Binder mutations against [ribosomal protein bS18]-alanine N-acetyltransferase

The target is bacterial [ribosomal protein bS18]-alanine N-acetyltransferase.

Target sequence: MNIRASEETDLARILQIENSVFQNSAWTRAMISDELTLNVDRKTWVIDSNKELVGYCMLRYGPNEVHLVNMAVDPSLQKMGIGKKLLIHFLDNIPKYSSAYLEVKRGNFPAIKLYLNAGFKDISIREGYYPDGEDAIVMCLNK

Starting binder: SDKEAYRRQVRRMRRVARESPGYSAAVERYLDAMEAAAGLPPSEIARRHAASIKRLREAGVDEAMLSYLAKKEPWLLRYLGGSDWLLL

Folding the sequences together gives this model.
């Protein structure tokens, strides 16, 4: 498997995965396209398996902070540690003394376990954050 | 200025939202309120955003739109130069 910076030509495949994973909450073509635009305040890492894009993570940068704003893995491949590989890669590629932040559904125990094992800690709860009214856990990792 | 950077980001969000299914007058009003908040303390902007997102959800605004707007709040607070955005 190979991790690389996203390219604008990845849009169609990213949308396919986005729709499969998030369904009604999936970001639109315009939202994803904007996130893939080259800019110093954002980065998208993608992972290829057998020359096919199978996962991505989308990041936004602040002065000493990075936010994981979107992340997905092809549903057919989620048991292969792809999410962990992407997570380790982005944490290895943020500046020293930076803080990483994310939001995760309170009931998404597999994702919460993944983030805890990577060194994230729960820091707050955002009530009713998700469209279905489910709470988000805000997690932080300090490098 | 930080105020100009914030407004520029809100305008970019508005362009993306207008190009997306589920755009509505309610979303337009939300973005107008966020743009008008330029210059307020970050904690006040965060509080207004949370209240506005809850109102949009209760009004039945599209789930993709809600997800997008909600996830951009921490990023918007960055453009105001405040350190309080971590207290979301």
């Amino acid at each position: 498997m190979n991790i690389r910076a996203s390219e604008e030509t990845d849009l169609a495949r990213i949308l396919q995965i986005e729709n499969s994973v998030f369904q009604n909450s999936a970001w639109t073509r315009a939202m994803i396209s904007d996130e893939l635009t080259l800019n110093v305040d954002r980065k998208t890492w993608v992972i290829d398996s057998n020359k096919e894009l199978v996962g991505y993570c989308m990041l936004r940068y602040g002065p000493n902070e990075v936010h994981l704003v979107n992340m997905a893995v092809d549903p057919s491949l989620q048991k292969m540690g792809i999410g962990k590989k992407l997570l380790i890669h982005f944490l290895d590629n943020i500046p020293k003394y930076s803080s990483a932040y994310l939001e995760v559904k309170r009931g998404n125990f597999p994702a919460i376990k993944l983030y805890l094992n990577a060194g994230f800690k729960d820091i707050s709860i955002r009530e009713g954050y998700y469209p279905d009214g489910e709470d988000a856990i805000v997690m932080c990792l300090n490098k | 200025s930080d105020k100009e950077a914030y407004r520029r980001q809100v305008r970019r969000m508005r362009r993306v939202a207008r190009e997306s299914p589920g755009y509505s007058a309610a979303v337009e009003r939300y973005l107008d309120a966020m743009e008008a908040a330029a210059g307020l303390p970050p904690s006040e902007i965060a509080r207004r955003h949370a209240a506005s997102i809850k109102r949009l959800r209760e009004a039945g605004v599209d789930e993709a739109m809600l997800s997008y707007l909600a996830k951009k709040e921490p990023w918007l607070l960055r453009y105001l130069g405040g350190s309080d955005w971590l207290l979301l």

Nothing here is measured in a laboratory: structures are predicted, and each effect is judged by the prediction model's score for the interface.

1. The binder mutation p.Leu86Met leaves predicted binding about the same, and the starting design remains the running best. Leu86, in the C-terminal loop, rests against target Tyr101, whereas methionine finds no consistent partner. That contact appears dispensable.

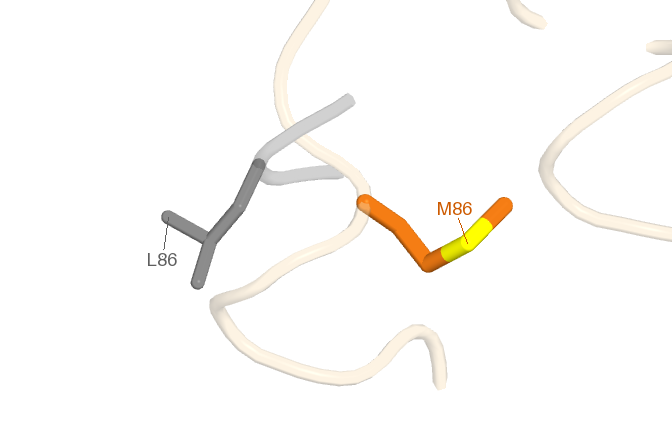
Close-up of p.Leu86Met, with the old side chain gray and the new one orange; target residues, blue in close-ups, are too distant to appear here. Each close-up shows one of several predicted models, with close polar atoms joined by dashes; only those that persist from model to model count as bonds in the text.

2. With p.Arg57Gln + p.Lys71Tyr + p.Trp75Asp, predicted binding is weaker. In the starting binder, Arg57 of helix 3 hydrogen-bonds to the backbone of target Gly128 and contacts Pro131. On helix 4, Lys71 meets target Trp27, and Trp75 meets target Asp41 and Arg60. The variant cannot be placed reliably, and no single mutation can be blamed.

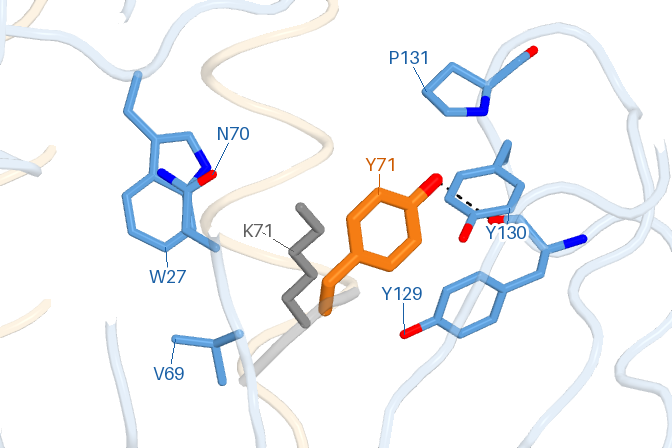
The p.Lys71Tyr site with target Trp27, Val69, Asn70 and Tyr129.

3. Alone, p.Arg57Phe is inferior by the score, and its placement is uncertain. Phenylalanine could lie against target Pro131, but its side chain cannot donate a hydrogen bond to Gly128. Arginine's long reach and polar tip probably suit this target loop.

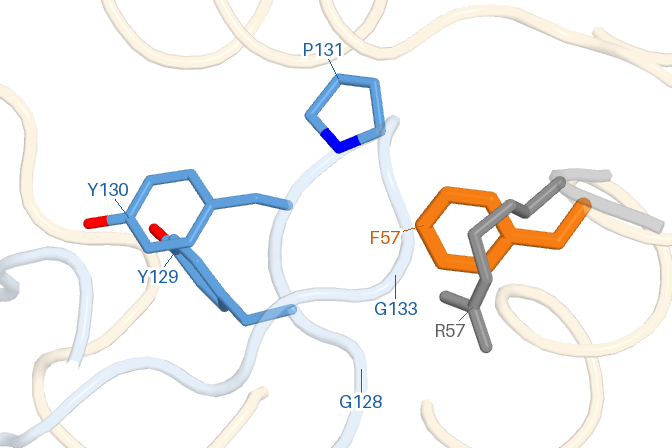
The p.Arg57Phe variant laid onto the earlier pose, beside target Gly128, Tyr129 and Pro131.

4. For p.Tyr68Gln + p.Arg78Gln + p.Leu88Phe, predicted binding is far weaker, with no dependable pose. Beforehand, Tyr68 of helix 4 lies against target Trp27 and Met31, Arg78 meets target Gly62, and terminal Leu88 grazes target Arg126. Taking an aromatic ring off a hydrophobic patch is a plausible cause, though it is not isolated here.

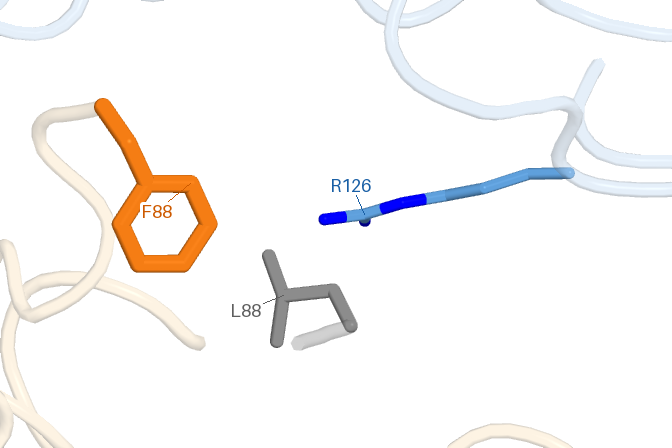
The p.Leu88Phe site laid onto the earlier pose, near target Arg126.

5. The pair p.Arg78Lys + p.Leu88Phe scores about level with the running best and is not kept. Lys78 only brushes target Gly62 and Pro63, as Phe88 does target Ile125 and Arg126. Binder Lys72 also loses its salt bridge to target Glu35. Since Phe88 is tolerated here, it is an unlikely cause of the loss in variant 4.

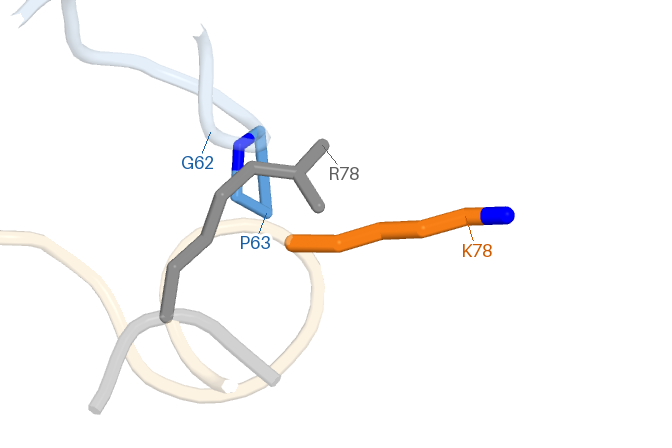
The p.Arg78Lys site with target Gly62 and Pro63, the old binder laid onto the new pose.

6. The single mutation p.Tyr68Arg is far inferior by the score, and the model finds no convincing placement. A flexible, charged side chain replaces the ring lying on target Trp27 and Met31. Together with variant 4, this suggests that the patch needs a broad, largely nonpolar partner.

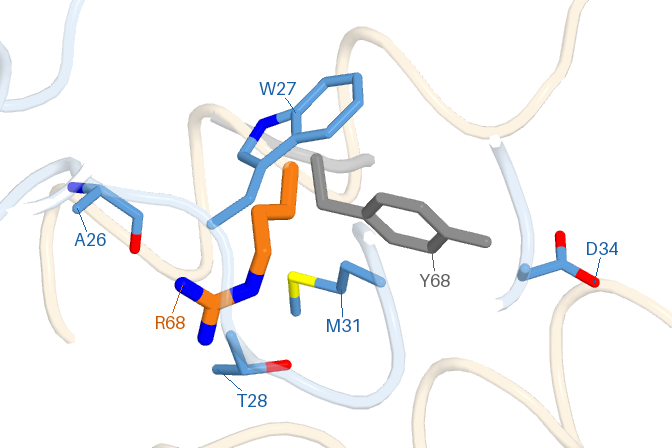
The p.Tyr68Arg variant laid onto the earlier pose, facing target Trp27 and Met31.

7. Predicted binding is essentially unchanged by p.Lys71Arg + p.Leu86Phe. Arg71 stays on target Trp27, reaches Tyr129 and hydrogen-bonds to Asn70, while Phe86 touches target Ile123 as well as Tyr101. Binder Arg12 loses its packing with target Asp34. The added contacts bring no net benefit, and the starting design stays.

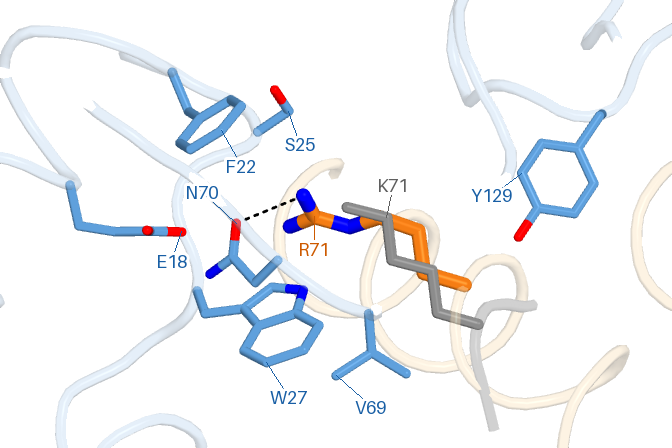
The p.Lys71Arg site among target Trp27, Asn70 and Tyr129.

8. The combination p.Tyr79Trp + p.Leu88Ile is superior by the score and becomes the running best. Direct contacts do not explain this: Tyr79 of helix 4 only skims target Asp41, Trp79 has no stable partner, and residue 88 trades a faint contact with target Arg126 for Ser124 and Ile125. The effect may be indirect, since binder Gln9 gains a hydrogen bond to target Asp41, and binder Trp75 engages target His67 and the Tyr61 backbone.

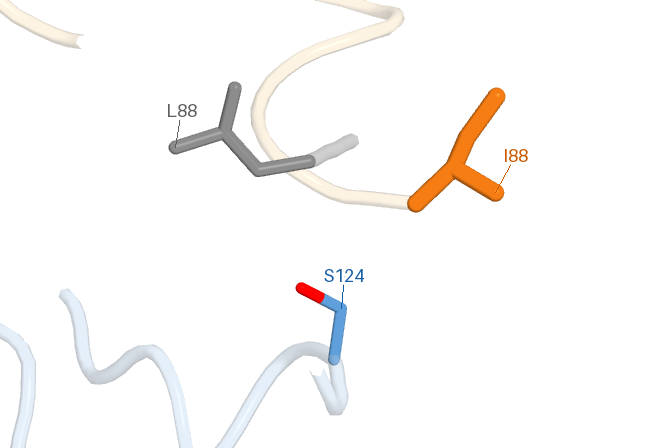
The p.Leu88Ile site near target Ser124, the old binder laid onto the new pose.

9. With p.Lys72Phe, predicted binding is stronger, and the mutation is carried forward. Lys72 of helix 4 contacts target Trp27 and forms a salt bridge with Glu35, but lies against the like-charged target Arg60. Phe72 instead hydrogen-bonds to Arg60 through its backbone. The pose shifts, and binder Arg12 gains a salt bridge to target Asp41. Relief of charge repulsion may outweigh the lost contacts.

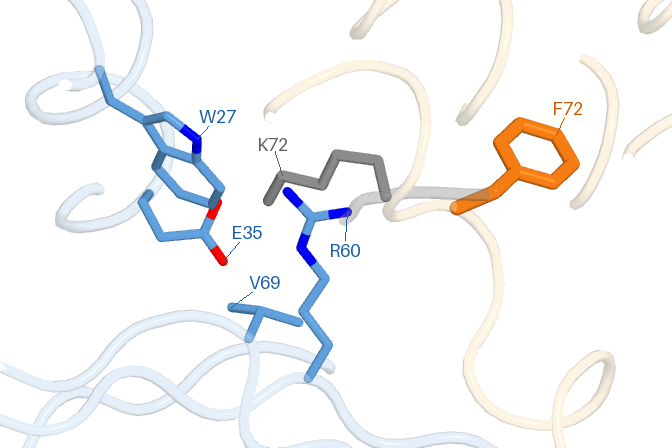
The p.Lys72Phe site with target Trp27, Glu35 and Arg60.

10. The mutation p.Glu19His makes no appreciable difference to the score and is not retained. Either side chain on helix 1 scarcely reaches target Ala30, which suggests a peripheral position.

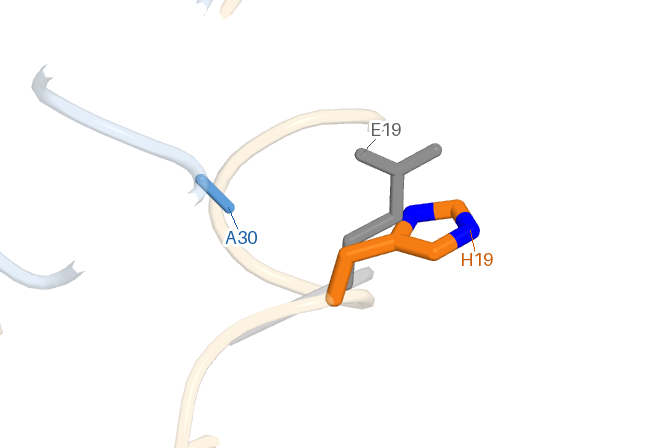
The p.Glu19His site beside target Ala30.

11. Predicted binding for p.Ser20Phe + p.Leu77Ala + p.Leu80Lys is far weaker. In the running best, loop residue Ser20 hydrogen-bonds to target Thr28. On helix 4, Leu77 sits against target His67 and Tyr101, and Leu80 is at the fringe. Phenylalanine lacks the hydroxyl and alanine the hydrophobic bulk, but without a trustworthy pose or separate tests, the cause remains open.

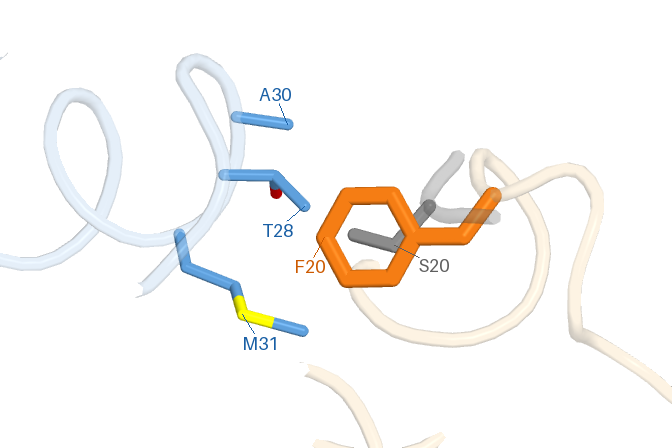
The p.Ser20Phe site with target Thr28, Ala30 and Met31.

12. The variant p.Ala64Gln + p.Ala70Asn + p.Asp84Ser is inferior by the score. On helix 4, Gln64 turns light contacts into hydrogen bonds with the backbone of target Asn24 and Ala26, and Asn70 adds hydrogen bonds to an existing contact with target Tyr129. Ser84 removes a like charge near target Glu127. These apparent gains do not explain the result, although binder Ser67 loses its side-chain hydrogen bond to target Trp27.

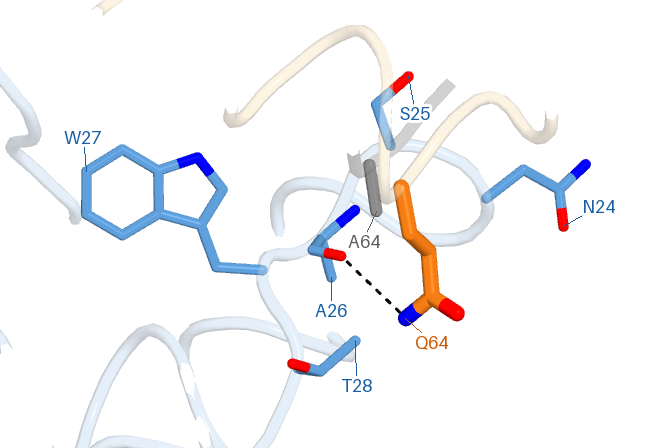
The p.Ala64Gln site along target Asn24 to Thr28.

13. With p.Arg12Ser + p.Lys71Arg, predicted binding is much weaker. Arg12 of helix 1 forms salt bridges with target Asp34 and Asp41, and serine keeps neither. As the pose shifts, Arg71 gains target Trp27 but lacks the lysine's salt bridge to target Glu103. Losing Arg12 seems the likelier cause, though Arg71 was tolerated only in the different setting of variant 7.

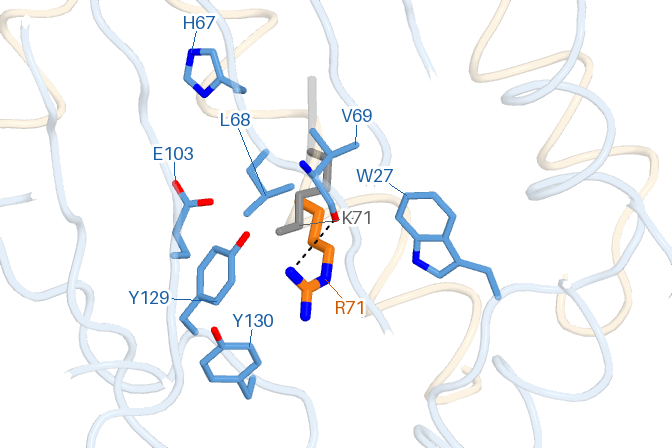
The p.Lys71Arg site with target Trp27, Val69, Glu103 and Tyr129.

14. The variant p.Gln9Glu + p.Ala25Glu + p.Glu73Gln is superior by the score and becomes the running best. On helix 1, Glu9 exchanges a hydrogen bond to target Asp41 for a salt bridge with target Arg42, despite Asp41's nearby negative charge. Position 25 in helix 2 has no lasting contact before or after, and Gln73 in helix 4 just reaches target Arg126. The salt bridge may help, but the pose also shifts and no mutation is isolated.

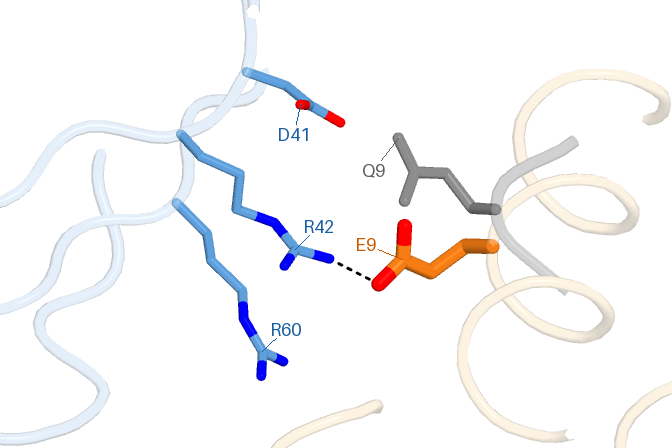
The p.Gln9Glu site with target Asp41, Arg42 and Arg60.

15. The pair p.Arg12Lys + p.Ser24Asp gives far weaker predicted binding. Lys12 loses the salt bridges to target Asp34 and Asp41 yet stays near the positive target Arg42, whose bridge to binder Glu9 also disappears. Loop position 24 has no regular partner in either form. With variant 13, this suggests that arginine's branched guanidinium group matters beyond its charge, although Asp24 could contribute.

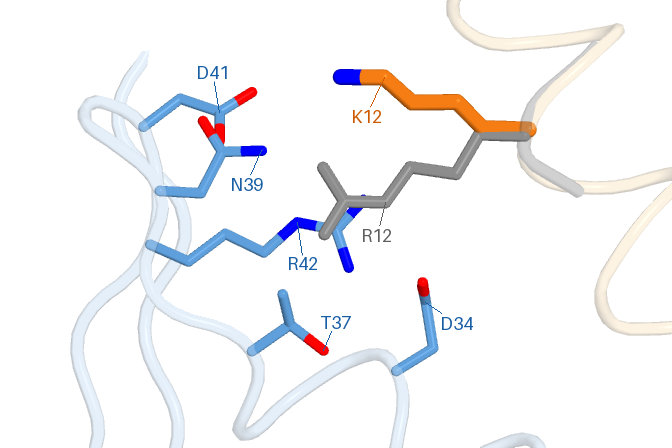
The p.Arg12Lys site with target Asp34, Asp41 and Arg42.

16. By the score, p.Ser20Ile is far inferior. Isoleucine touches target Thr28 and Met31 but gives up serine's hydrogen bond to Thr28, and binder Pro21 loses contact with that threonine. A small hydroxyl side chain appears to suit this loop, consistent with variant 11.

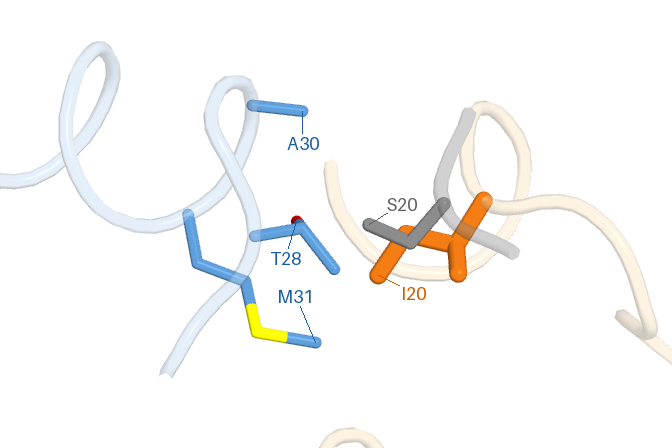
The p.Ser20Ile site with target Thr28, Ala30 and Met31.

17. With p.Glu9Tyr + p.Val16His + p.Ala64Tyr, predicted binding is far weaker and the binder's position is unresolved. Previously, Glu9 pairs with target Arg42, Val16 of helix 1 nestles among target Ala30, Met31 and Asp34, and Ala64 bonds backbone to backbone with target Asn24. Crowding by larger rings or the lost charge could be responsible.

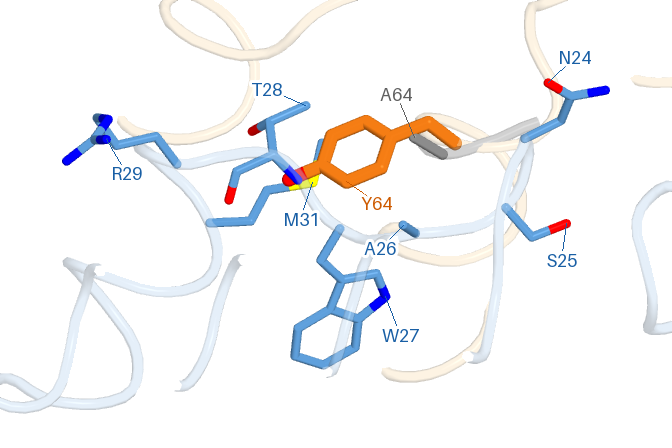
The p.Ala64Tyr site laid onto the earlier pose, near target Asn24, Trp27 and Met31.

18. The pair p.Ala64Leu + p.Ser67Asp is far inferior by the score and yields no reliable pose. Leucine may obstruct the close backbone approach to target Asn24, while aspartate puts a charge where Ser67 hydrogen-bonds to target Trp27. Their effects cannot be separated.

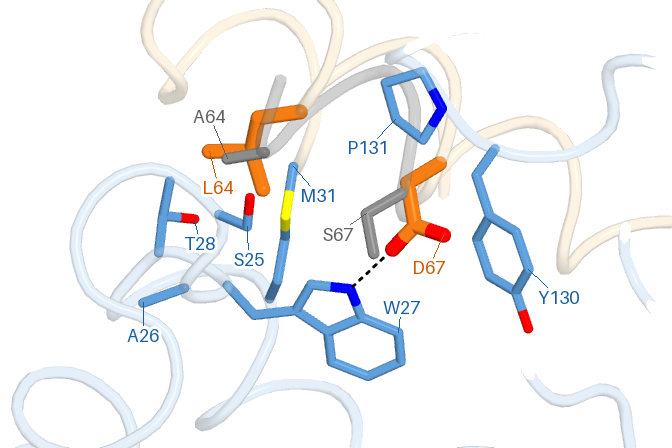
The p.Ala64Leu + p.Ser67Asp sites with target Ser25, Trp27, Met31 and Pro131.

The overall best is variant 14, whose predicted binding is far stronger than the starting design's, with a confidently modelled interface. It carries p.Gln9Glu + p.Ala25Glu + p.Lys72Phe + p.Glu73Gln + p.Tyr79Trp + p.Leu88Ile.

Final binder: SDKEAYRREVRRMRRVARESPGYSEAVERYLDAMEAAAGLPPSEIARRHAASIKRLREAGVDEAMLSYLAKFQPWLLRWLGGSDWLLI

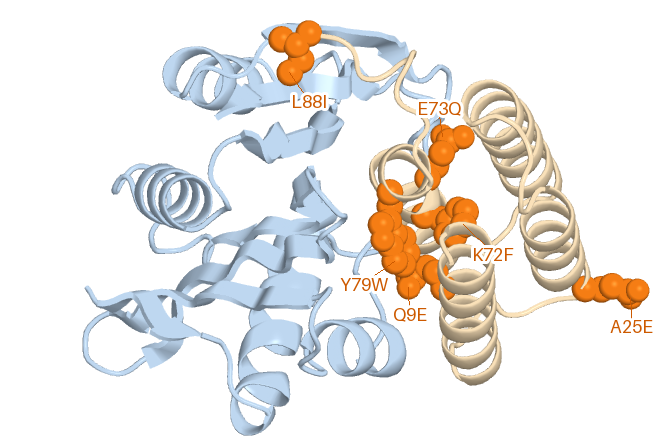
The final complex, with the target pale blue, the binder pale orange and side chains that differ from the start as orange spheres.

For this target, the predictions favor an aromatic residue at binder position 68 against target Trp27 and Met31, a small hydroxyl at 20 for target Thr28, and arginine at 57 for the target Gly128 backbone. At 72, near target Arg60, they prefer uncharged phenylalanine to lysine. Single mutations support each of these choices.

On the less direct evidence of combined mutations, they favor arginine at 12 for target Asp34 and Asp41, glutamate at 9 for target Arg42, and compact side chains at 16, 64 and 67. They disfavor shortening Arg12 and putting bulk at 20 or 64, or charge at 67 or 68, facing the target stretch from Asn24 to Met31. Binder positions 19, 86 and 88 appear tolerant, and extra contacts alone do not ensure stronger predicted binding.